The binding site on the FAD assembly factor SdhE poses a mixed chemical problem. A helix rich in arginine and lysine also presents a methionine and a tryptophan, with an N-terminal loop on one side and an acidic stretch on the other. A binder has to accommodate positive charge, negative charge, greasy surface and exposed backbone in a small space.

The SdhE sequence: MIVETSEARLKRMRMRSWRRGTKEMDLILGPWADEMLASLDEATLTLYDALLEENDQDLYLWVSGALPCPEVYAELLTTIAHFARSRHLNVRA

The starting minibinder, 65 residues long: MSAAEAFNDWLYFTAQYFARYFEKRRRRAIAAGLRGEAQRRYSRQLRRDFVRHLLNAIRFYFENP

This is the structural model for those sequences.
């Protein structure tokens, strides 16, 4: 059985965070992944990998708060949404 | 691990990721009733999307070491 190395896994997940189907999702996930991905514990990393398989339309509605997200992602998406908003506030300030 | 082995490892899992992703989209469309020429056209589009995404991922791999 081939096992994905940690390095390959992080590179794939960073790539997928930056290469979505919409510019909006690139800018929400990409910078968060650049900042956080290497420091996530295994459970959170596994959860984010599952989140990356969701479609962009669902992800955007969940992060923006327009639609309630699956419970399993709630804490993670809250963190991602807060990060995206703090970047917005930092740009304004 | 050598640079070639690292790239091959990453490529294997990244290609598997995209294959799973686009196959799921194809199956969902068929389950929703897409048939005939429309289904064949959509399937061809998904294969092109797979190749495009994989090539873009390879570019990303070398641009972001």
């Amino acid at each position: 059985m081939i096992v994905e190395t940690s390095e390959a896994r992080l590179k794939r997940m960073r790539m997928r965070s930056w290469r979505r189907g919409t510019k909006e999702m690139d800018l929400i996930l990409g910078p968060w992944a650049d900042e956080m991905l290497a420091s996530l514990d295994e459970a959170t990393l596994t959860l984010y990998d599952a989140l990356l398989e969701e479609n962009d339309q669902d992800l955007y509605l969940w992060v923006s708060g327009a639609l309630p997200c699956p419970e399993v992602y709630a804490e993670l998406l809250t963190t991602i949404a807060h990060f995206a908003r703090s970047r917005h506030l930092n740009v304004r300030a | 691990m050598s640079a070639a082995e690292a790239f091959n490892d990453w490529l294997y899992f990244t290609a598997q990721y995209f294959a799973r992703y686009f196959e799921k989209r194809r199956r969902r469309a068929i389950a929703a009733g897409l048939r005939g020429e429309a289904q064949r056209r959509y399937s061809r589009q998904l294969r092109r999307d797979f190749v495009r995404h994989l090539l873009n991922a390879i570019r990303f791999y070398f641009e972001n070491p």

Every structure and outcome here comes from computational prediction, with no laboratory measurement behind it. In the starting model, the binder's first helix reaches from SdhE's N-terminal loop to the acidic stretch, while its second covers the area around SdhE's Met15. Each variant is made from and compared with the working design, the best sequence so far.

The first variant changes phenylalanine 13 to glutamate, tyrosine 17 to aspartate, phenylalanine 18 to leucine and asparagine 64 to tyrosine, and the modelled interface deteriorates sharply. Phe13 normally lies against SdhE's Ile2, Val3 and Glu4, and Tyr17 against its Arg12, Arg16 and Glu53. The variant cannot be placed reliably. Replacing rings with acids near target glutamates may be responsible, though no mutation is isolated.

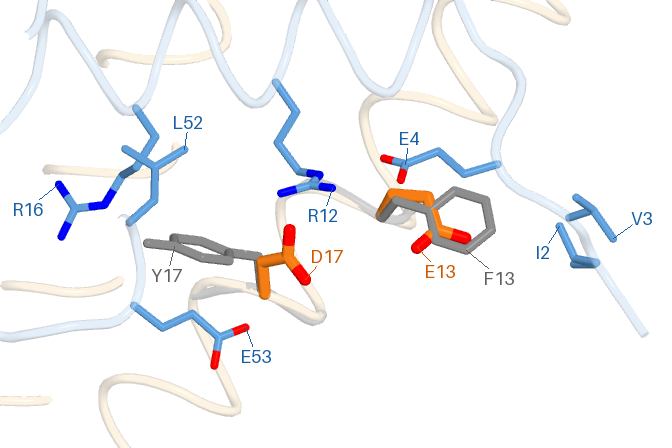
Tyrosine 17 to aspartate and phenylalanine 13 to glutamate, overlaid on the earlier pose, with old side chains gray, new ones orange and SdhE residues, including Glu4, Arg16 and Glu53, blue. These views use one predicted model apiece and draw its polar contacts as dashes; the text counts only contacts that most of the models share.

Changing only phenylalanine 13 to methionine is predicted to be damaging. The binder's position becomes uncertain even though methionine is hydrophobic, which suggests that SdhE's N-terminal loop prefers a flat ring to a flexible chain.

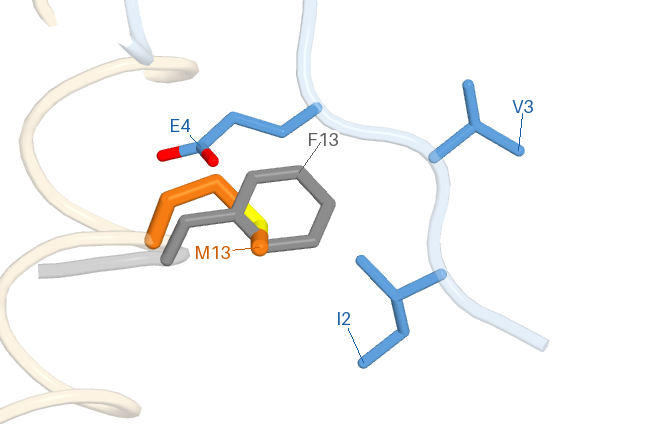
Phenylalanine 13 to methionine, beside SdhE's Ile2, Val3 and Glu4.

With threonine 14 to glutamine, phenylalanine 18 to aspartate, arginine 20 to asparagine and tyrosine 61 to glutamine, the modelled interface deteriorates severely. The variant gives up the ring against SdhE's Met15 and Arg16, the arginine paired with its Glu53 and the ring against its Lys11. No dependable arrangement emerges, and any of these losses could contribute.

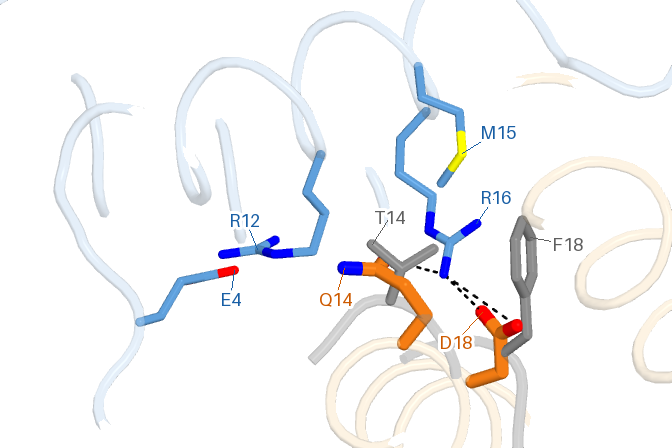
Threonine 14 to glutamine and phenylalanine 18 to aspartate, near SdhE's Arg12, Met15 and Arg16.

Phenylalanine 60 to methionine is predicted to be highly damaging. From the second helix, Phe60 nestles among SdhE's Arg14, Met15, Trp18 and Arg19. Methionine leaves the docking unresolved, probably because it cannot cover those side chains as a broad aromatic face does.

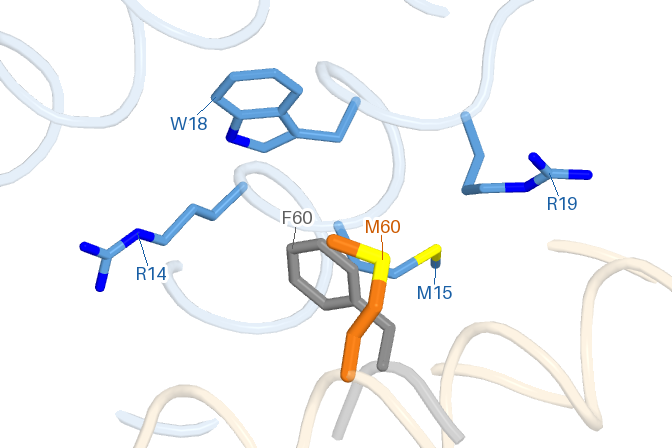
Phenylalanine 60 to methionine, among SdhE's Arg14, Met15, Trp18 and Arg19.

Combining threonine 14 to methionine, tyrosine 21 to glutamine, alanine 57 to valine and phenylalanine 60 to isoleucine makes the modelled interface much worse. The Phe60 ring is gone, and valine may crowd the spot where Ala57 meets SdhE's Met15. Without a trustworthy pose, both explanations remain tentative.

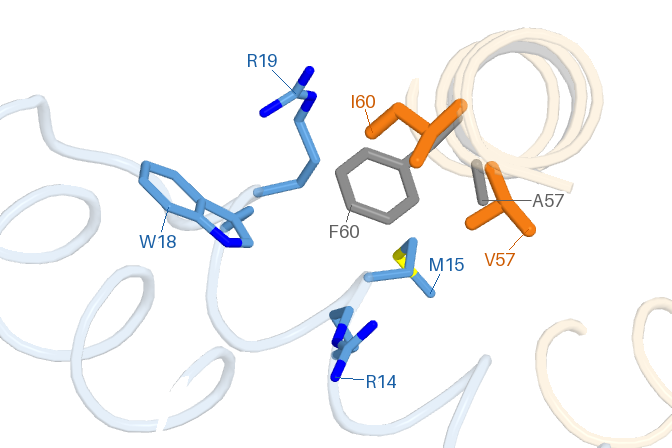
Phenylalanine 60 to isoleucine and alanine 57 to valine, overlaid on the earlier pose beside SdhE's Met15 and Trp18.

Next come methionine 1 to isoleucine, tyrosine 21 to glutamine, alanine 57 to serine and asparagine 64 to histidine, together predicted to be very damaging. Met1, Tyr21 and Asn64 only graze the target, so the contacts hardly explain why the binder loses its defined placement. One possibility is that serine's hydroxyl sits poorly against SdhE's nonpolar Met15.

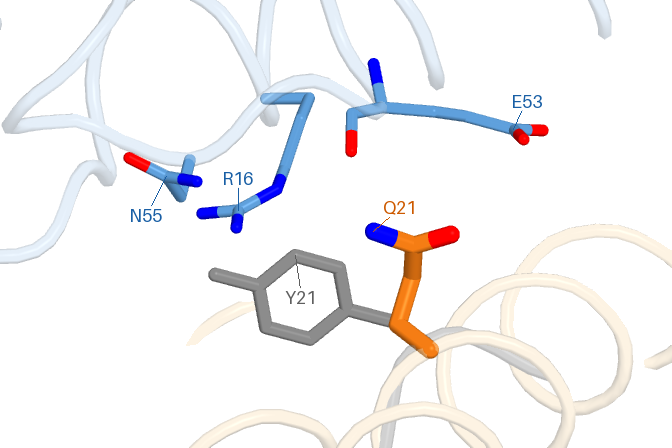
Tyrosine 21 to glutamine, overlaid on the earlier pose near SdhE's Arg16, Glu53 and Asn55.

On its own, phenylalanine 60 to isoleucine causes a steep deterioration in the modelled interface. As with methionine, no convincing complex forms. Neither a flexible nor a branched hydrophobic chain substitutes for the ring, so shape appears to matter here.

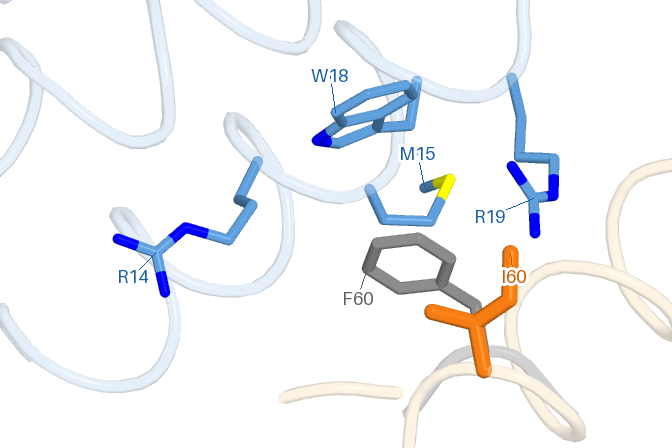
Phenylalanine 60 to isoleucine, overlaid on the earlier pose among SdhE's Arg14, Met15, Trp18 and Arg19.

Aspartate 9 to asparagine is predicted to be strongly advantageous. Asp9 hydrogen bonds to SdhE's Thr5, including its backbone, whereas Asn9 bonds to the backbone of both Val3 and Thr5. The binder's Met1 also settles against that threonine. An amide can donate as well as accept hydrogen bonds, which likely suits exposed backbone better than a carboxylate that only accepts. Asn9 joins the working design.

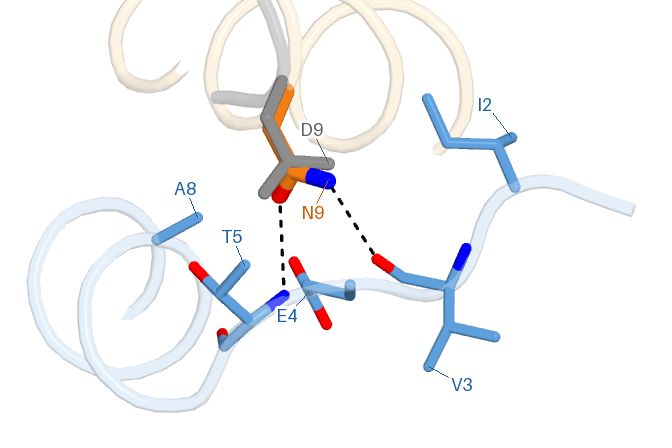
Aspartate 9 to asparagine, beside SdhE's Val3, Glu4 and Thr5.

The modelled interface deteriorates greatly with threonine 14 to tyrosine.

Hmm.

Thr14 rests against SdhE's Arg12 in the working design, and the variant has no reliable placement. The much larger ring probably does not fit there.

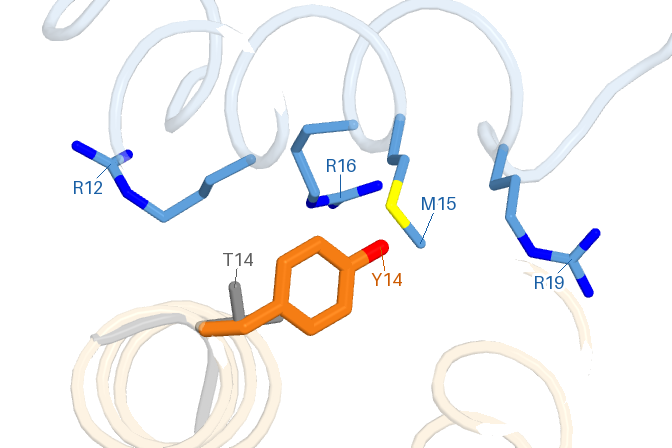
Threonine 14 to tyrosine, near SdhE's Arg12, Met15, Arg16 and Arg19.

Phenylalanine 13 to tyrosine is predicted to be damaging. The ring keeps its contacts with SdhE's Ile2, Val3 and Glu4 and even adds a hydrogen bond to the Ile2 backbone. The contacts do not explain the decline, but they show that an extra hydrogen bond need not be a gain.

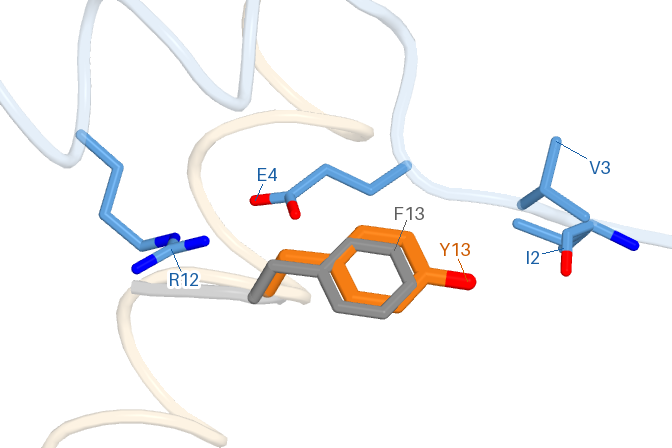
Phenylalanine 13 to tyrosine, beside SdhE's Ile2, Val3 and Glu4.

When tyrosine 12 to arginine, tyrosine 17 to phenylalanine, arginine 20 to lysine and lysine 24 to alanine are combined, the modelled interface deteriorates badly. The binder adopts a different pose, and position 12 loses SdhE's Ile2. Phe17, unable to make tyrosine's hydrogen bonds to the target's Arg16 and Leu52 backbone, lies instead on a patch including SdhE's Met25 and Tyr60. Lys20 pairs with the target's Glu24 in place of Glu53.

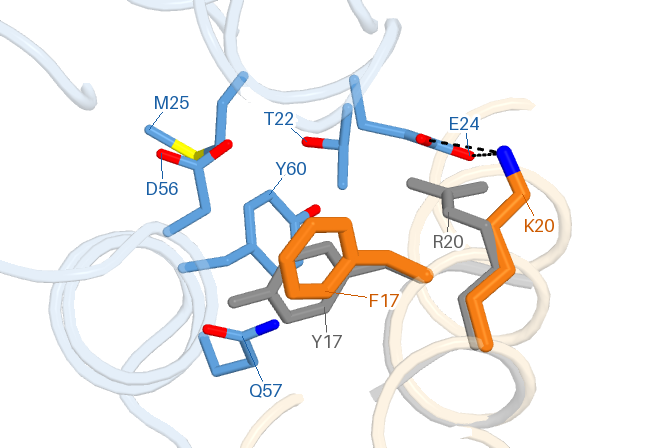
Tyrosine 17 to phenylalanine and arginine 20 to lysine, with the old binder overlaid on the new pose near SdhE's Glu24, Met25 and Tyr60.

A variant carrying tyrosine 17 to aspartate, phenylalanine 18 to tyrosine, alanine 19 to phenylalanine and proline 65 to alanine is predicted to be severely damaging. Asp17 forms salt bridges with SdhE's Arg12 and Arg16 but also sits close to its Glu53, where repulsion may offset the attraction. Tyr18 keeps the old ring's contacts, while Phe19 and Ala65 make no lasting ones.

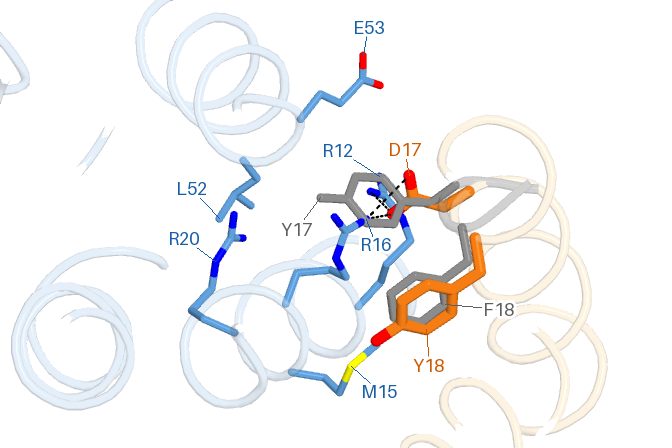
Tyrosine 17 to aspartate and phenylalanine 18 to tyrosine, near SdhE's Arg12, Met15, Arg16 and Glu53.

With tyrosine 21 to aspartate, the modelled interface deteriorates. Tyr21 leans on SdhE's Glu53, while Asp21 has no consistent partner. A short, negative side chain is plausibly a poor match for this acidic stretch.

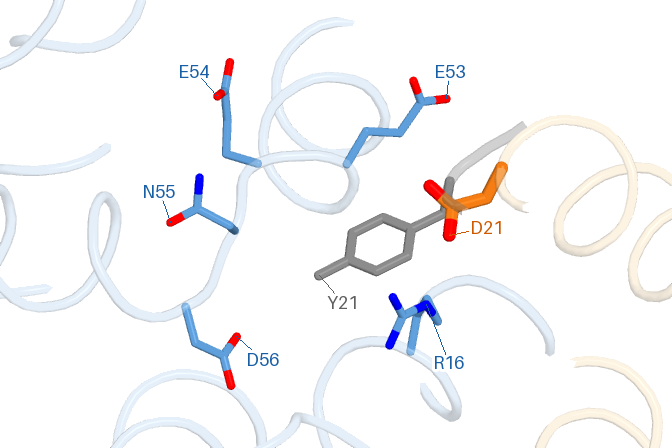
Tyrosine 21 to aspartate, near SdhE's Glu53, Glu54, Asn55 and Asp56.

Tryptophan 10 to tyrosine improves the modelled interface. The smaller ring retains SdhE's Lys11 and Arg12 but loses Ala8, and the binder's Thr14 parts from Arg12. The benefit may arise elsewhere: Lys24 gains a salt bridge to the target's Glu53, Asn9 fits against its Thr5, and Phe60 reaches its Lys11. Tyr10 is carried forward.

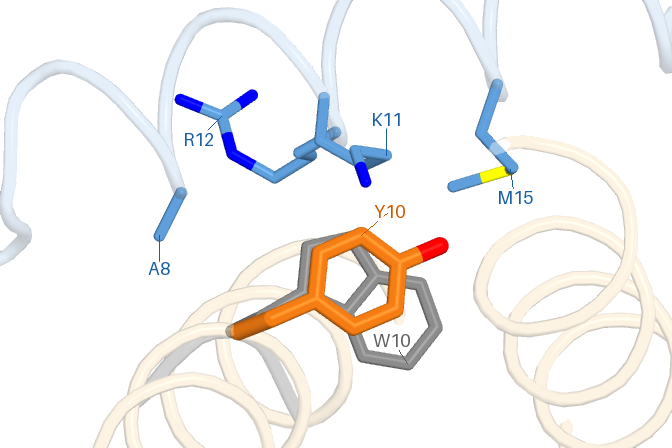
Tryptophan 10 to tyrosine, beside SdhE's Ala8, Lys11 and Arg12.

Changing tyrosine 10 back to tryptophan, along with tyrosine 17 to serine, phenylalanine 18 to leucine and arginine 25 to lysine, is predicted to be advantageous. Trp10 regains SdhE's Ala8, and Ser17 hydrogen bonds to both its Arg16 and Glu53, a role that suits a neutral hydroxyl. Leu18 keeps the target's Arg16 but not Met15. Positions 21, 24 and 25 lose contacts with SdhE's Glu53, while Arg28 gains a salt bridge to its Asp58. No single mutation can take the credit, and all four enter the working design.

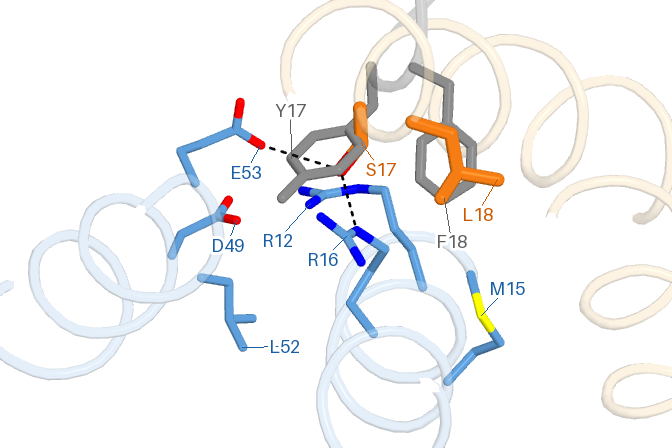
Tyrosine 17 to serine and phenylalanine 18 to leucine, near SdhE's Met15, Arg16 and Glu53.

After tyrosine 12 to tryptophan, arginine 20 to glutamate, arginine 28 to histidine and tyrosine 61 to phenylalanine, the modelled interface deteriorates drastically. The binder shifts, and positions 12 and 61 leave SdhE's Ile2 and Lys11. The salt bridges to its Glu53 and Asp58 disappear, with Glu20 bonding to the target's Gln57 instead. Reversing a charge opposite the acidic stretch is a likely contributor.

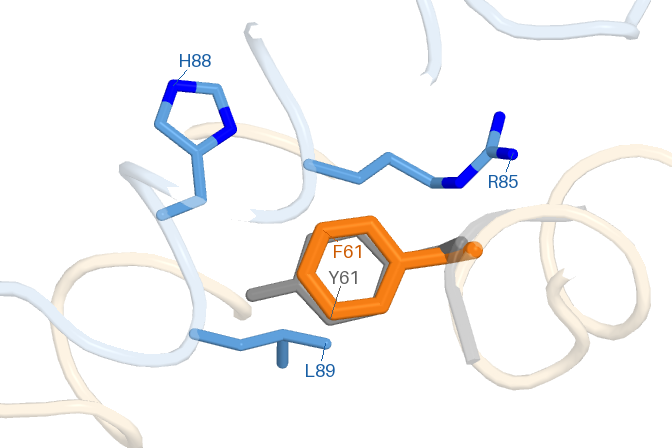
Tyrosine 61 to phenylalanine, with the old binder overlaid on the new pose near SdhE's Arg85, His88 and Leu89.

Leucine 18 to histidine is predicted to be damaging. Leu18 lies along SdhE's Arg16, whereas His18 touches its Met15 instead. The more polar ring may be a poorer partner for methionine and for the hydrocarbon stem of arginine.

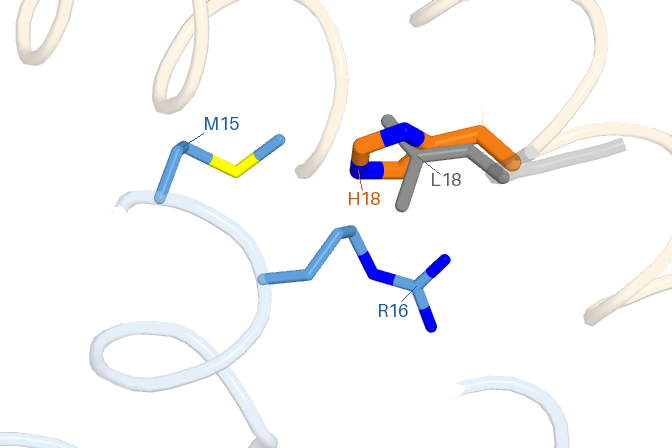
Leucine 18 to histidine, beside SdhE's Met15 and Arg16.

The best design overall differs from the start by Asn9, Ser17, Leu18 and Lys25, and its modelled interface is far better and confidently placed. Its sequence: MSAAEAFNNWLYFTAQSLARYFEKKRRRAIAAGLRGEAQRRYSRQLRRDFVRHLLNAIRFYFENP

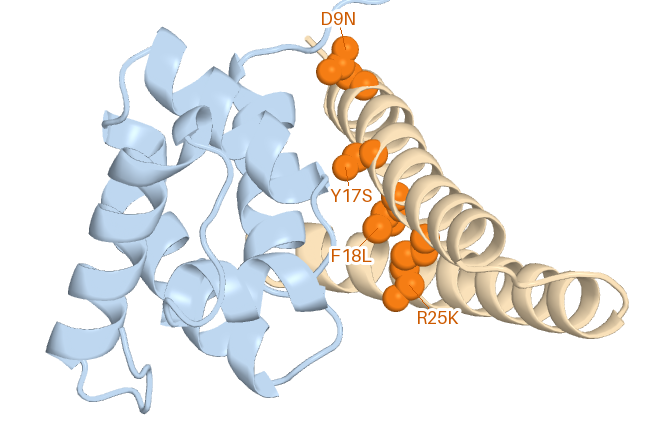
The final complex, with SdhE pale blue, the binder pale orange and side chains that differ from the start as orange spheres.

Along SdhE's N-terminal loop, the predictions favor a binder with an amide at position 9 to pair with backbone, and phenylalanine at 13 over methionine or tyrosine. Against the basic helix, they favor an aromatic ring at 60, a compact residue at 14 and a nonpolar one at 18, while position 10 accommodates tyrosine or tryptophan. Evidence from combined mutations is less direct, but points to keeping alanine at 57, a hydroxyl at 17 between SdhE's Arg16 and Glu53, and arginines at 20 and 28 for its Glu53 and Asp58. The models disfavor aliphatic replacements for Phe60, bulk at 14, and negative charge at 17, 20 or 21, where the binder faces the target's own acids.